The target, a YfiR family protein from Sphaerotilaceae: MSAWLRLILFSTLLWGGDRVWAQAVPEYTMKATYLYNFMVFAQWPAPEPGEPLNLCVLGSDPFGSALDGLQGKPVNGRRLQVQRLRGYAGVRRCHLLFIAEGEIPNLSLIHSALGEAPVLTVADTPAPGLGIVLAVEGKRLVFDVSLSRVKRSGVELSSKVLQLARSTQ

The starting binder, an antibody Fv: VH: QVQLVQSGAEVKKPGASVKVSCKASGYASTQKYSHWVRQAPGQGLEWMGRIDTKSGDTKYAPRLQDRVTMTRDTSTSTVYMELSSLRSEDTAVYYCARGLTAPLVRYWGQGTTVTVSS VL: DVVMTQSPLSLPVTLGQPASISCKSSQSVEDSDGITYLHWFQQRPGQSPRRLIYKVSLRSSGVPDRFSGSGSGTDFTLKISRVEAEDVGVYYCMQTLQEPHTFGQGTRLEIK

The predicted pose of the binder on its target:
């Protein structure tokens, strides 16, 4: 083993291994947990027992494997199903629709595609017309709820979620 | 085909009250908000108010708020509209209608003719 | 109250020809979220109203694609690309942004 090869191996061990293992819980792992809890504490009209609950992502998926960990999790006797949408087709089948930052300029088109389907809209980029907006405040994940938007969606949120919100409007 | 069924025609004297029922069945029963809309003979449509069939919360048109009462029976998927102190101008067809959210109106009943004759 | 004004009030049309109905609101019916709560209903002779279009341009289930809605701000239009005999009736616009919800006066469509 050349001296150069030993120096390269030693440098990569010092800079890479321990720092990766010591990282805090990723932001989108925390956000995925919040999406799961929003679905646990929401009610949709005309519930169909045993049918999956669809957690959808529209746009560039910032969650990656964090959402994969939610696949099949129980939600009040139903199973969560992750759906990554390639376009607006299928948005009406969602129960929770996470709208990625790149799609926020298209909210009017998204609302048209939703029609009158009861879908809880969630984003982490603030804009008018969203049901819930996630934000980071210092070291904490917080969220704001638009009561009027949620009511107009036909989805009902538990008072337990509303009590935990940073703001409700 | 018709998912909202209303009670039958009524003839009333001025000063009386009328109570019209509207029973939802099938998919219409999942529509949370019930509206009442009336149409005088040869005239247009007038929104009277709506009720949240789950909570019982109501909103009435200001012109009618002193005389109209809307109630529901969740066990039978039935809503009621009562109009008191009837006048000849209240002669109309009364429609119930339902939608998922307060600003949406999707399903309509067959209408109930109320005649107020002096 | 938001006043809804339709024109024309009477619309004779030849079978197979297009028809256009205007609806103007006394103020914007667009919510702060960018959604416009303007809807169109059809009432055939002797029947209950039937929803054709909701939220300006969305067709209700079972409504033929010859019906279309458009508009923004305070000005809205219902179009029928080719009028058929079954289209006879009165057409109403309705706003639901504000309570009381209000209708236009109606447009009577008749075949010449």
């Amino acid at each position: 083993m050349s001296a150069w090869l030993r120096l390269i191996l030693f440098s990569t061990l010092l800079w890479g291994g321990d720092r990766v293992w010591a990282q805090a819980v990723p932001e989108y792992t925390m956000k995925a947990t919040y999406l799961y809890n929003f679905m646990v504490f929401a009610q949709w009209p005309a519930p169909e027992p045993g049918e999956p609950l669809n957690l959808c992502v529209l746009g560039s998926d910032p969650f990656g494997s964090a959402l994969d960990g939610l696949q099949g999790k129980p939600v009040n006797g139903r199973r969560l199903q992750v759906q990554r949408l390639r376009g607006y087709a299928g948005v009406r089948r969602c129960h929770l629709l996470f709208i990625a930052e790149g799609e926020i300029p298209n909210l009017s088109l998204i609302h048209s595609a939703l029609g009158e389907a009861p879908v809880l809209t969630v984003a982490d980029t603030p804009a008018p017309g969203l049901g819930i907006v996630l934000a980071v405040e210092g070291k904490r994940l917080v969220f704001d709820v638009s009561l009027s938007r949620v009511k107009r969606s036909g989805v009902e949120l538990s008072s337990k979620v509303l009590q935990l919100a940073r703001s409700t409007q | 085909q018709v998912q909202l069924v209303q009670s039958g025609a009524e003839v009333k004297k001025p000063g009386a009250s009328v109570k019209v029922s509207c029973k939802a069945s099938g998919y219409a029963s999942t529509q949370k908000y019930s509206h009442w809309v009336r149409q005088a003979p040869g005239q247009g449509l007038e929104w009277m108010g709506r009720i949240d069939t789950k909570s019982g919360d109501t909103k009435y048109a200001p012109r009618l708020q002193d005389r109209v009462t809307m109630t529901r029976d969740t066990s039978t998927s039935t809503v009621y509209m009562e109009l008191s102190s009837l006048r000849s101008e209240d002669t109309a067809v009364y429609y119930c209608a339902r939608g998922l959210t307060a600003p949406l109106v999707r399903y309509w009943g067959q209408g109930t003719t109320v005649t107020v004759s002096s | 109250d938001v006043v809804m004004t339709q024109s024309p009030l009477s619309l004779p049309v030849t079978l197979g020809q297009p028809a256009s109905i205007s609806c103007k609101s006394s103020q914007s019916v667009e919510d702060s979220d960018g959604i416009t709560y303007l809807h169109w209903f059809q009432q055939r002779p002797g029947q209950s109203p039937r929803r054709l279009i909701y939220k300006v341009s969305l067709r209700s289930s079972g409504v033929p694609d010859r019906f279309s809605g458009s508009g923004s701000g305070t000005d809205f239009t219902l179009k029928i690309s080719r009028v058929e005999a079954e289209d006879v009736g009165v057409y109403y616009c309705m706003q639901t942004l504000q309570e009381p919800h209000t209708f236009g006066q109606g447009t009577r469509l008749e075949i010449k």

The site spanned helices and loops of the target. It offered positive charge at Arg149 and Arg152, negative charge at Glu116 and Glu156, and nonpolar surface at Pro45, Ala46 and Pro118. Residues are numbered sequentially along each chain. All structures and changes in binding described here were predicted, not measured. Each variant was compared with the current lead, initially the starting binder.

## Light-chain position 37

The variant carrying light-chain tyrosine 37 to lysine was predicted to bind far more loosely. Tyr37 had rested against target Arg152, whereas the lysine variant could not be placed reliably. A positive charge beside that arginine was probably repelled.

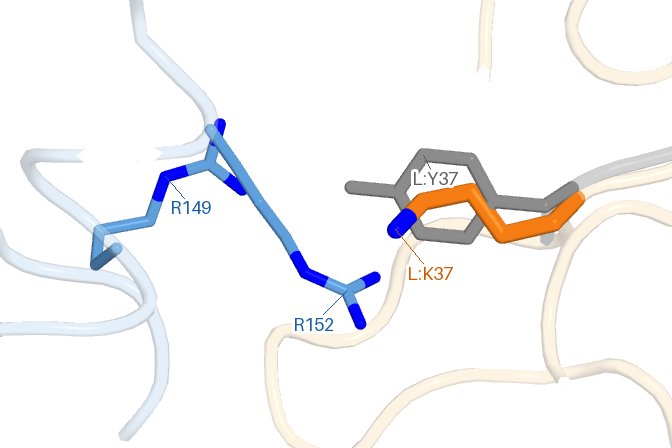
Light-chain tyrosine 37 to lysine, overlaid on the earlier pose near target Arg149 and Arg152, with the old side chain gray, the new one orange and target residues blue. Here and below, any dashes link polar atoms that lie close in one sampled model; the text counts only contacts that most of the models share.

## Light-chain position 101

Light-chain histidine 101 was changed to phenylalanine, and predicted binding was severely impaired. His101 had no stable target contact, yet the binding arrangement became uncertain. The contacts did not explain this loss.

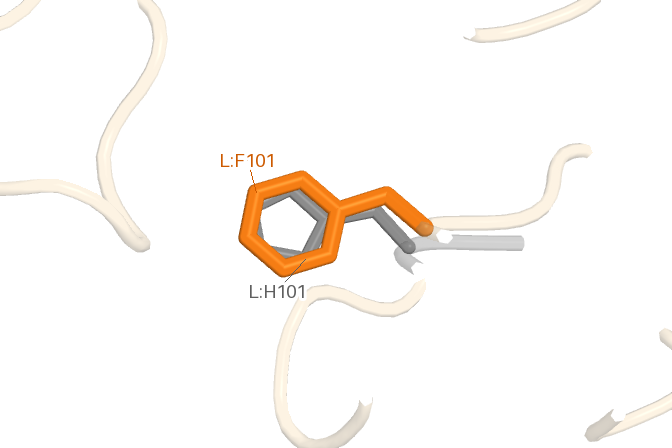
Light-chain histidine 101 to phenylalanine, with no target residue close enough to draw.

## Light-chain position 58

The computed effect of light-chain leucine 58 to phenylalanine was strongly unfavorable. Leu58 had lain against target Ser112, and no dependable complex emerged after the mutation. The rigid ring may have been too bulky there.

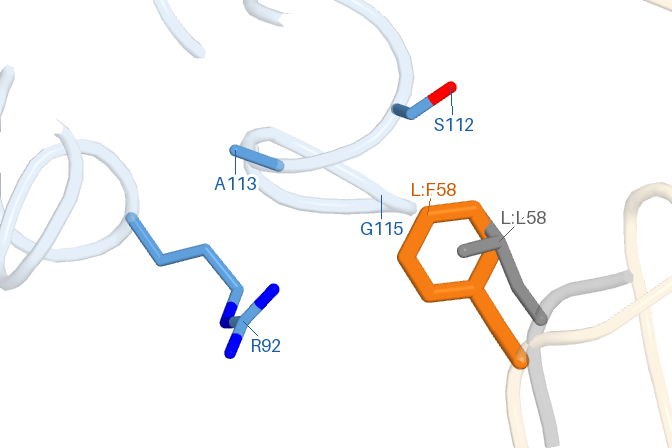
Light-chain leucine 58 to phenylalanine, with target Arg92, Ser112, Ala113 and Gly115.

## Heavy-chain position 101

Heavy-chain threonine 101 to glutamate was predicted to be highly detrimental. Thr101 had packed against target Arg152, while the variant's placement was unresolved. An acid near arginine looks attractive, but the longer side chain may not have fitted.

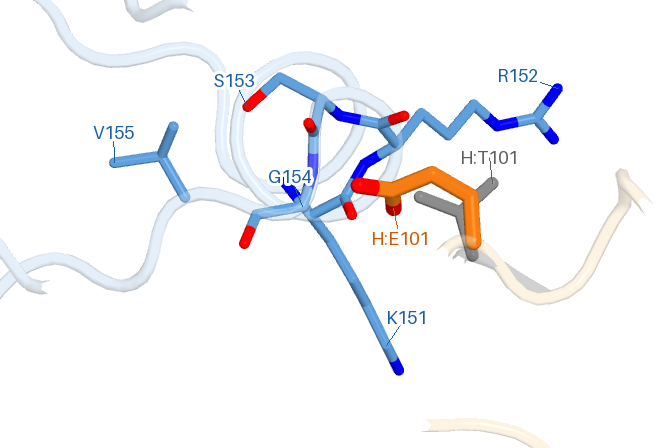
Heavy-chain threonine 101 to glutamate, overlaid on the earlier pose beside target Lys151 through Val155.

## Heavy-chain position 32

Heavy-chain lysine 32 to arginine left the binder with much tighter expected binding. Lys32 had made no lasting contact, whereas Arg32 grazed target Glu156; meanwhile heavy-chain Leu104 eased away from target Glu116. Arginine's long reach and broad charged group may have suited Glu156, although so light a contact hardly explained the whole gain. This variant became the current lead.

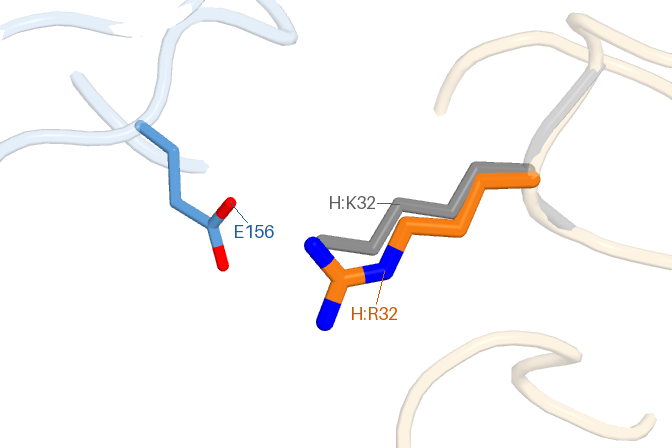
Heavy-chain lysine 32 to arginine, with target Glu156.

## Light-chain position 58 again

Light-chain leucine 58 to asparagine was examined next, and modelled binding was essentially unaffected. Packing against target Ser112 gave way to glancing contacts with target Arg92, Ser112 and Gly115. Since asparagine was tolerated and phenylalanine was not, size may have mattered more than hydrophobicity. The lead kept leucine.

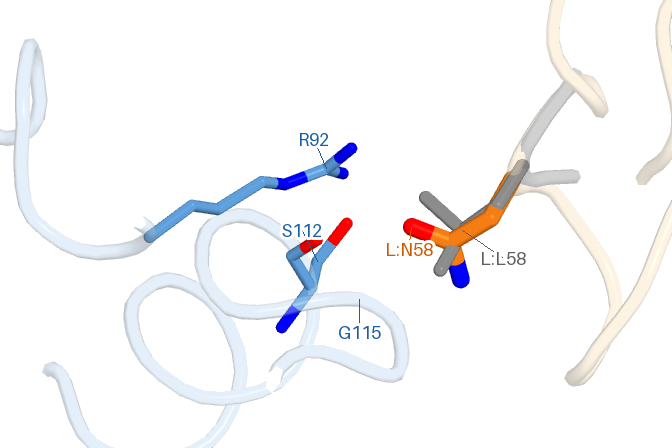
Light-chain leucine 58 to asparagine, with target Arg92, Ser112 and Gly115.

## Light-chain position 37 again

The sequence containing light-chain tyrosine 37 to leucine was predicted to bind much more loosely. Leu37 lost the tyrosine's contact with target Arg152, although heavy-chain Leu104 settled back against target Glu116. With both lysine and leucine faring badly, the likely requirement was the aromatic ring, whose flat face suits arginine.

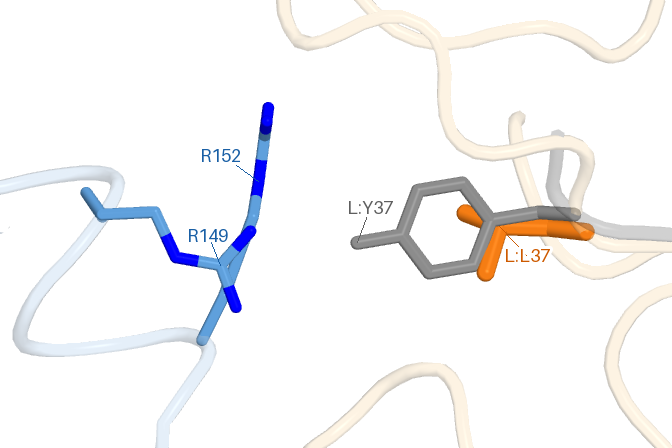
Light-chain tyrosine 37 to leucine, with target Arg149 and Arg152.

## Light-chain position 54

Light-chain tyrosine 54 was changed to glutamine, and a large predicted impairment followed. This framework tyrosine had covered target Gly115 and Glu116; without it, no trustworthy arrangement was found. Glutamine probably could not replace the ring's broad surface.

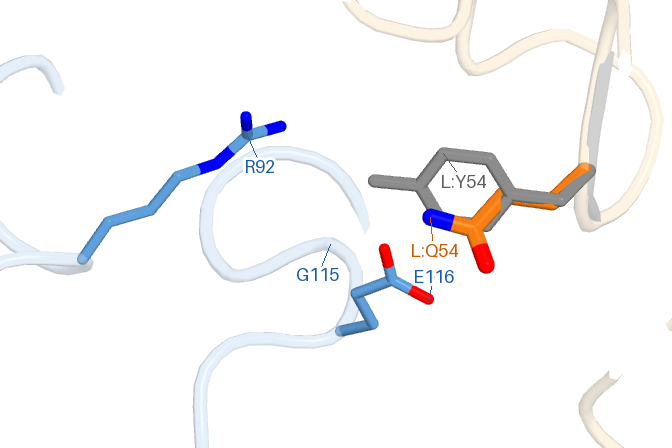
Light-chain tyrosine 54 to glutamine, overlaid on the earlier pose near target Arg92, Gly115 and Glu116.

## Heavy-chain position 104

For heavy-chain leucine 104 to lysine, the computed effect on binding was very unfavorable. Leu104 had only brushed target Glu116, and the variant's binding geometry was uncertain. That faint contact explained little, though a charge may have been costly in a sheltered position.

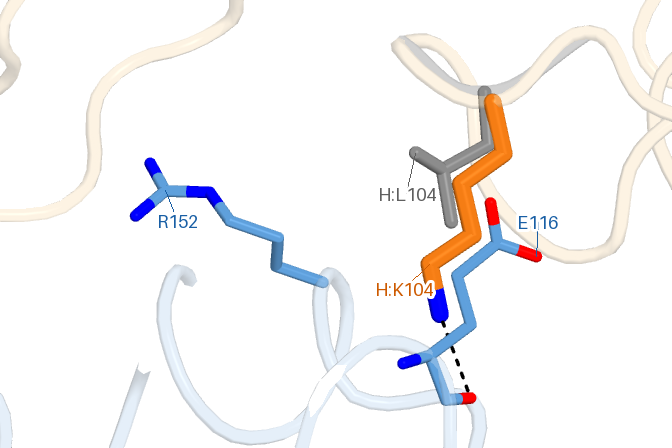
Heavy-chain leucine 104 to lysine, with target Glu116 and Arg152.

## Heavy-chain position 34

Heavy-chain serine 34 to alanine was predicted to be roughly neutral. Neither residue held a contact with the target, so the hydroxyl appeared dispensable. The mutation was not carried forward.

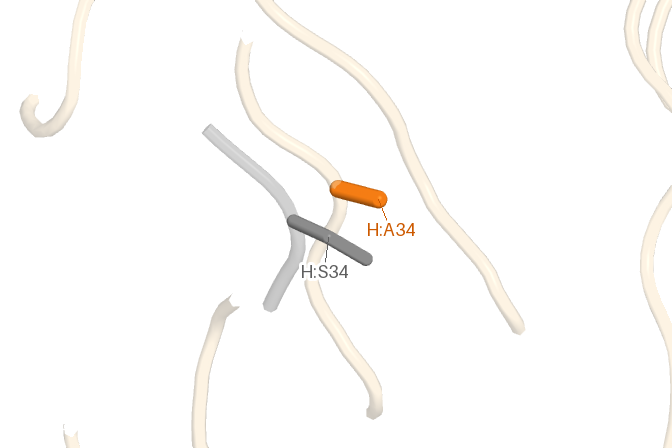
Heavy-chain serine 34 to alanine, with no target residue close enough to draw.

## Light-chain position 55

Light-chain lysine 55 to aspartate left expected binding far weaker. Lys55 had hydrogen-bonded to the backbone of target Gly115, while Asp55 formed a salt bridge with target Arg152. Light-chain Asp31 and Asp33 lost their salt bridges to target Arg152 and Arg149, respectively, and light-chain Tyr37 lost its packing on Arg152.

New packing, of heavy-chain Leu104 against target Glu116 and Arg152 and of light-chain Ile35 against target Arg149, did not compensate. The added salt bridge apparently disrupted a more valuable network.

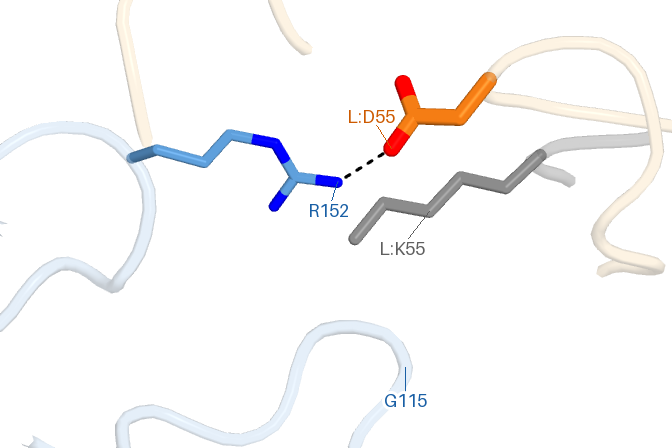
Light-chain lysine 55 to aspartate, with target Gly115 and Arg152.

## Heavy-chain position 106

When heavy-chain arginine 106 to tyrosine was examined, modelled binding was greatly diminished. Arg106 had both packed against target Glu116 and formed a salt bridge with it. The variant gave no reliable complex, plausibly because tyrosine could not supply the positive charge.

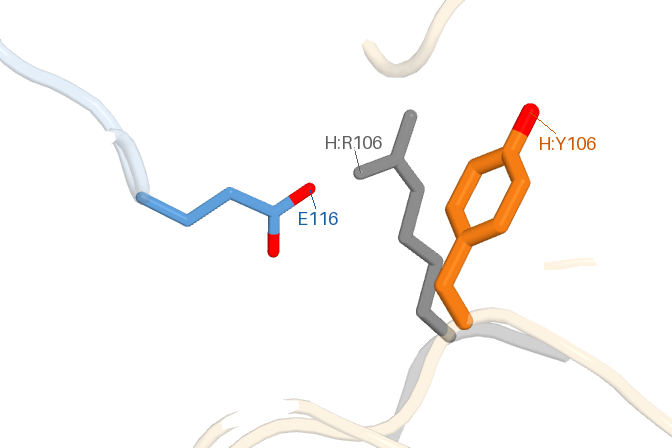
Heavy-chain arginine 106 to tyrosine, overlaid on the earlier pose near target Glu116.

## Heavy-chain position 100

The variant with heavy-chain leucine 100 to threonine was predicted to bind far more loosely. Leu100 had nestled against target Pro45 and Pro118, and the mutation left the interface poorly defined. Shorter, more polar threonine probably covered those nonpolar rings inadequately.

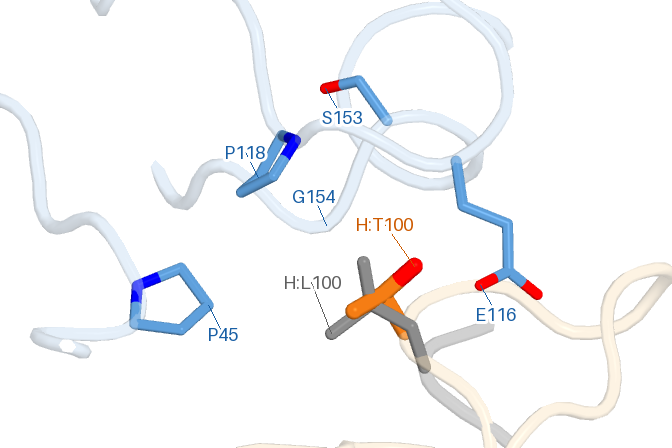
Heavy-chain leucine 100 to threonine, with target Pro45, Glu116, Pro118, Ser153 and Gly154.

## Light-chain position 54 again

Light-chain tyrosine 54 was changed to arginine, and predicted binding fell sharply. Tyrosine had lain over target Gly115 and Glu116, but the arginine variant had no convincing placement, despite a charge complementary to Glu116. As with glutamine, loss of the ring was the likely cause.

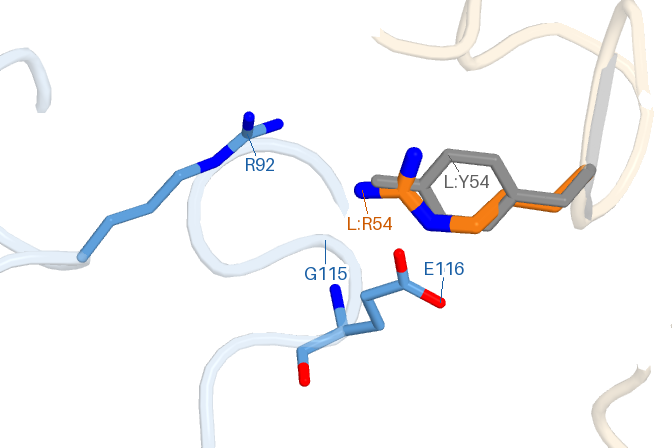
Light-chain tyrosine 54 to arginine, overlaid on the earlier pose near target Arg92, Gly115 and Glu116.

## Light-chain position 30

The computed effect of light-chain glutamate 30 to glutamine was negligible. Neither side chain steadily engaged the target, suggesting that this charge mattered little. Heavy-chain Leu104 regained its packing against target Glu116 without evident benefit, and the lead was unchanged.

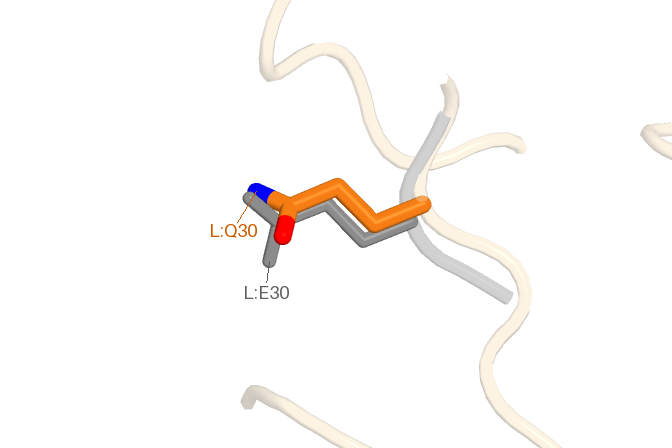
Light-chain glutamate 30 to glutamine, with no target residue close enough to draw.

## Heavy-chain position 103

Heavy-chain proline 103 to aspartate was predicted to be beneficial. Pro103 had only skimmed target Arg152, whereas Asp103 formed a salt bridge with it. Unlike the aspartate at light-chain position 55, this one displaced no other contacts, which probably explained the difference. The variant, retaining heavy-chain Arg32, became the current lead.

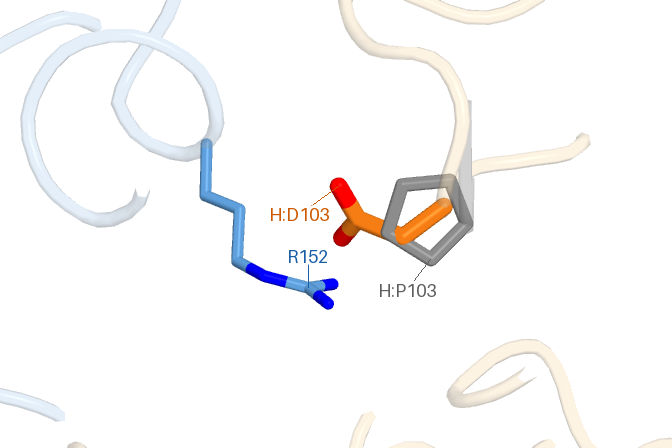
Heavy-chain proline 103 to aspartate, with target Arg152.

## Heavy-chain position 103 again

Heavy-chain aspartate 103 to asparagine left the binder with weaker expected binding. Asn103 hydrogen-bonded to target Arg152 and packed against it, but the salt bridge was gone. Because the two side chains have nearly the same shape, the comparison pointed to charge as aspartate's advantage. The lead kept Asp103.

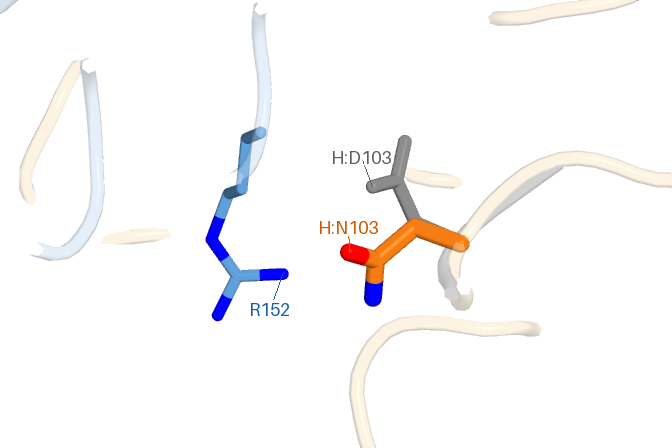
Heavy-chain aspartate 103 to asparagine, with target Arg152.

## The resulting design

The best design combined heavy-chain lysine 32 to arginine with heavy-chain proline 103 to aspartate, and was predicted to bind far better than the start. In its confidently modelled interface, Arg32 formed a salt bridge with target Glu156, as Asp103 did with target Arg152.

Its sequence: VH: QVQLVQSGAEVKKPGASVKVSCKASGYASTQRYSHWVRQAPGQGLEWMGRIDTKSGDTKYAPRLQDRVTMTRDTSTSTVYMELSSLRSEDTAVYYCARGLTADLVRYWGQGTTVTVSS VL: DVVMTQSPLSLPVTLGQPASISCKSSQSVEDSDGITYLHWFQQRPGQSPRRLIYKVSLRSSGVPDRFSGSGSGTDFTLKISRVEAEDVGVYYCMQTLQEPHTFGQGTRLEIK

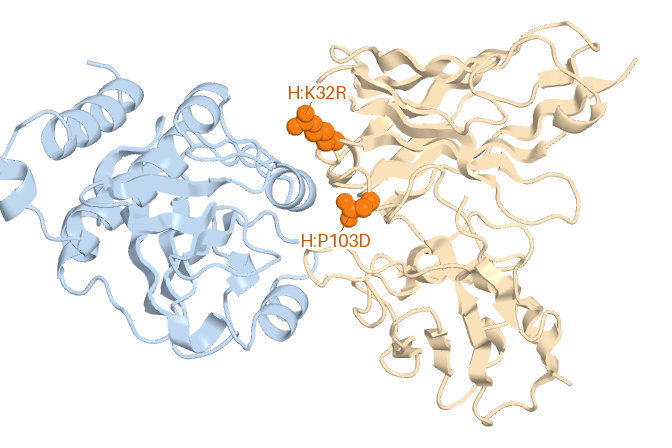
The whole final complex, with the target pale blue, the binder pale orange and side chains that differ from the start as orange spheres.

The predictions favored well-placed complementary charges. Heavy-chain Asp103 and light-chain Asp31 and Asp33 met target Arg152 and Arg149. Heavy-chain Arg32 and Lys54 met target Glu156, with arginine much preferred to lysine at position 32, while heavy-chain Arg106 and light-chain Arg51 met target Glu116. For packing, they favored tyrosine rings at light-chain positions 37 and 54 and a hydrophobic leucine at heavy-chain position 100. They also favored keeping light-chain Lys55, which reached the target backbone, and light-chain His101, whose role was unclear.

Modest substitutions were tolerated at light-chain positions 30 and 58 and heavy-chain position 34. The changes to avoid were a bulky ring at light-chain position 58 and charges that merely sat near an opposite one: glutamate at heavy-chain 101, lysine at heavy-chain 104, arginine at light-chain 54 and aspartate at light-chain 55. A new charge was favored only where it reached its partner and left the surrounding contacts intact.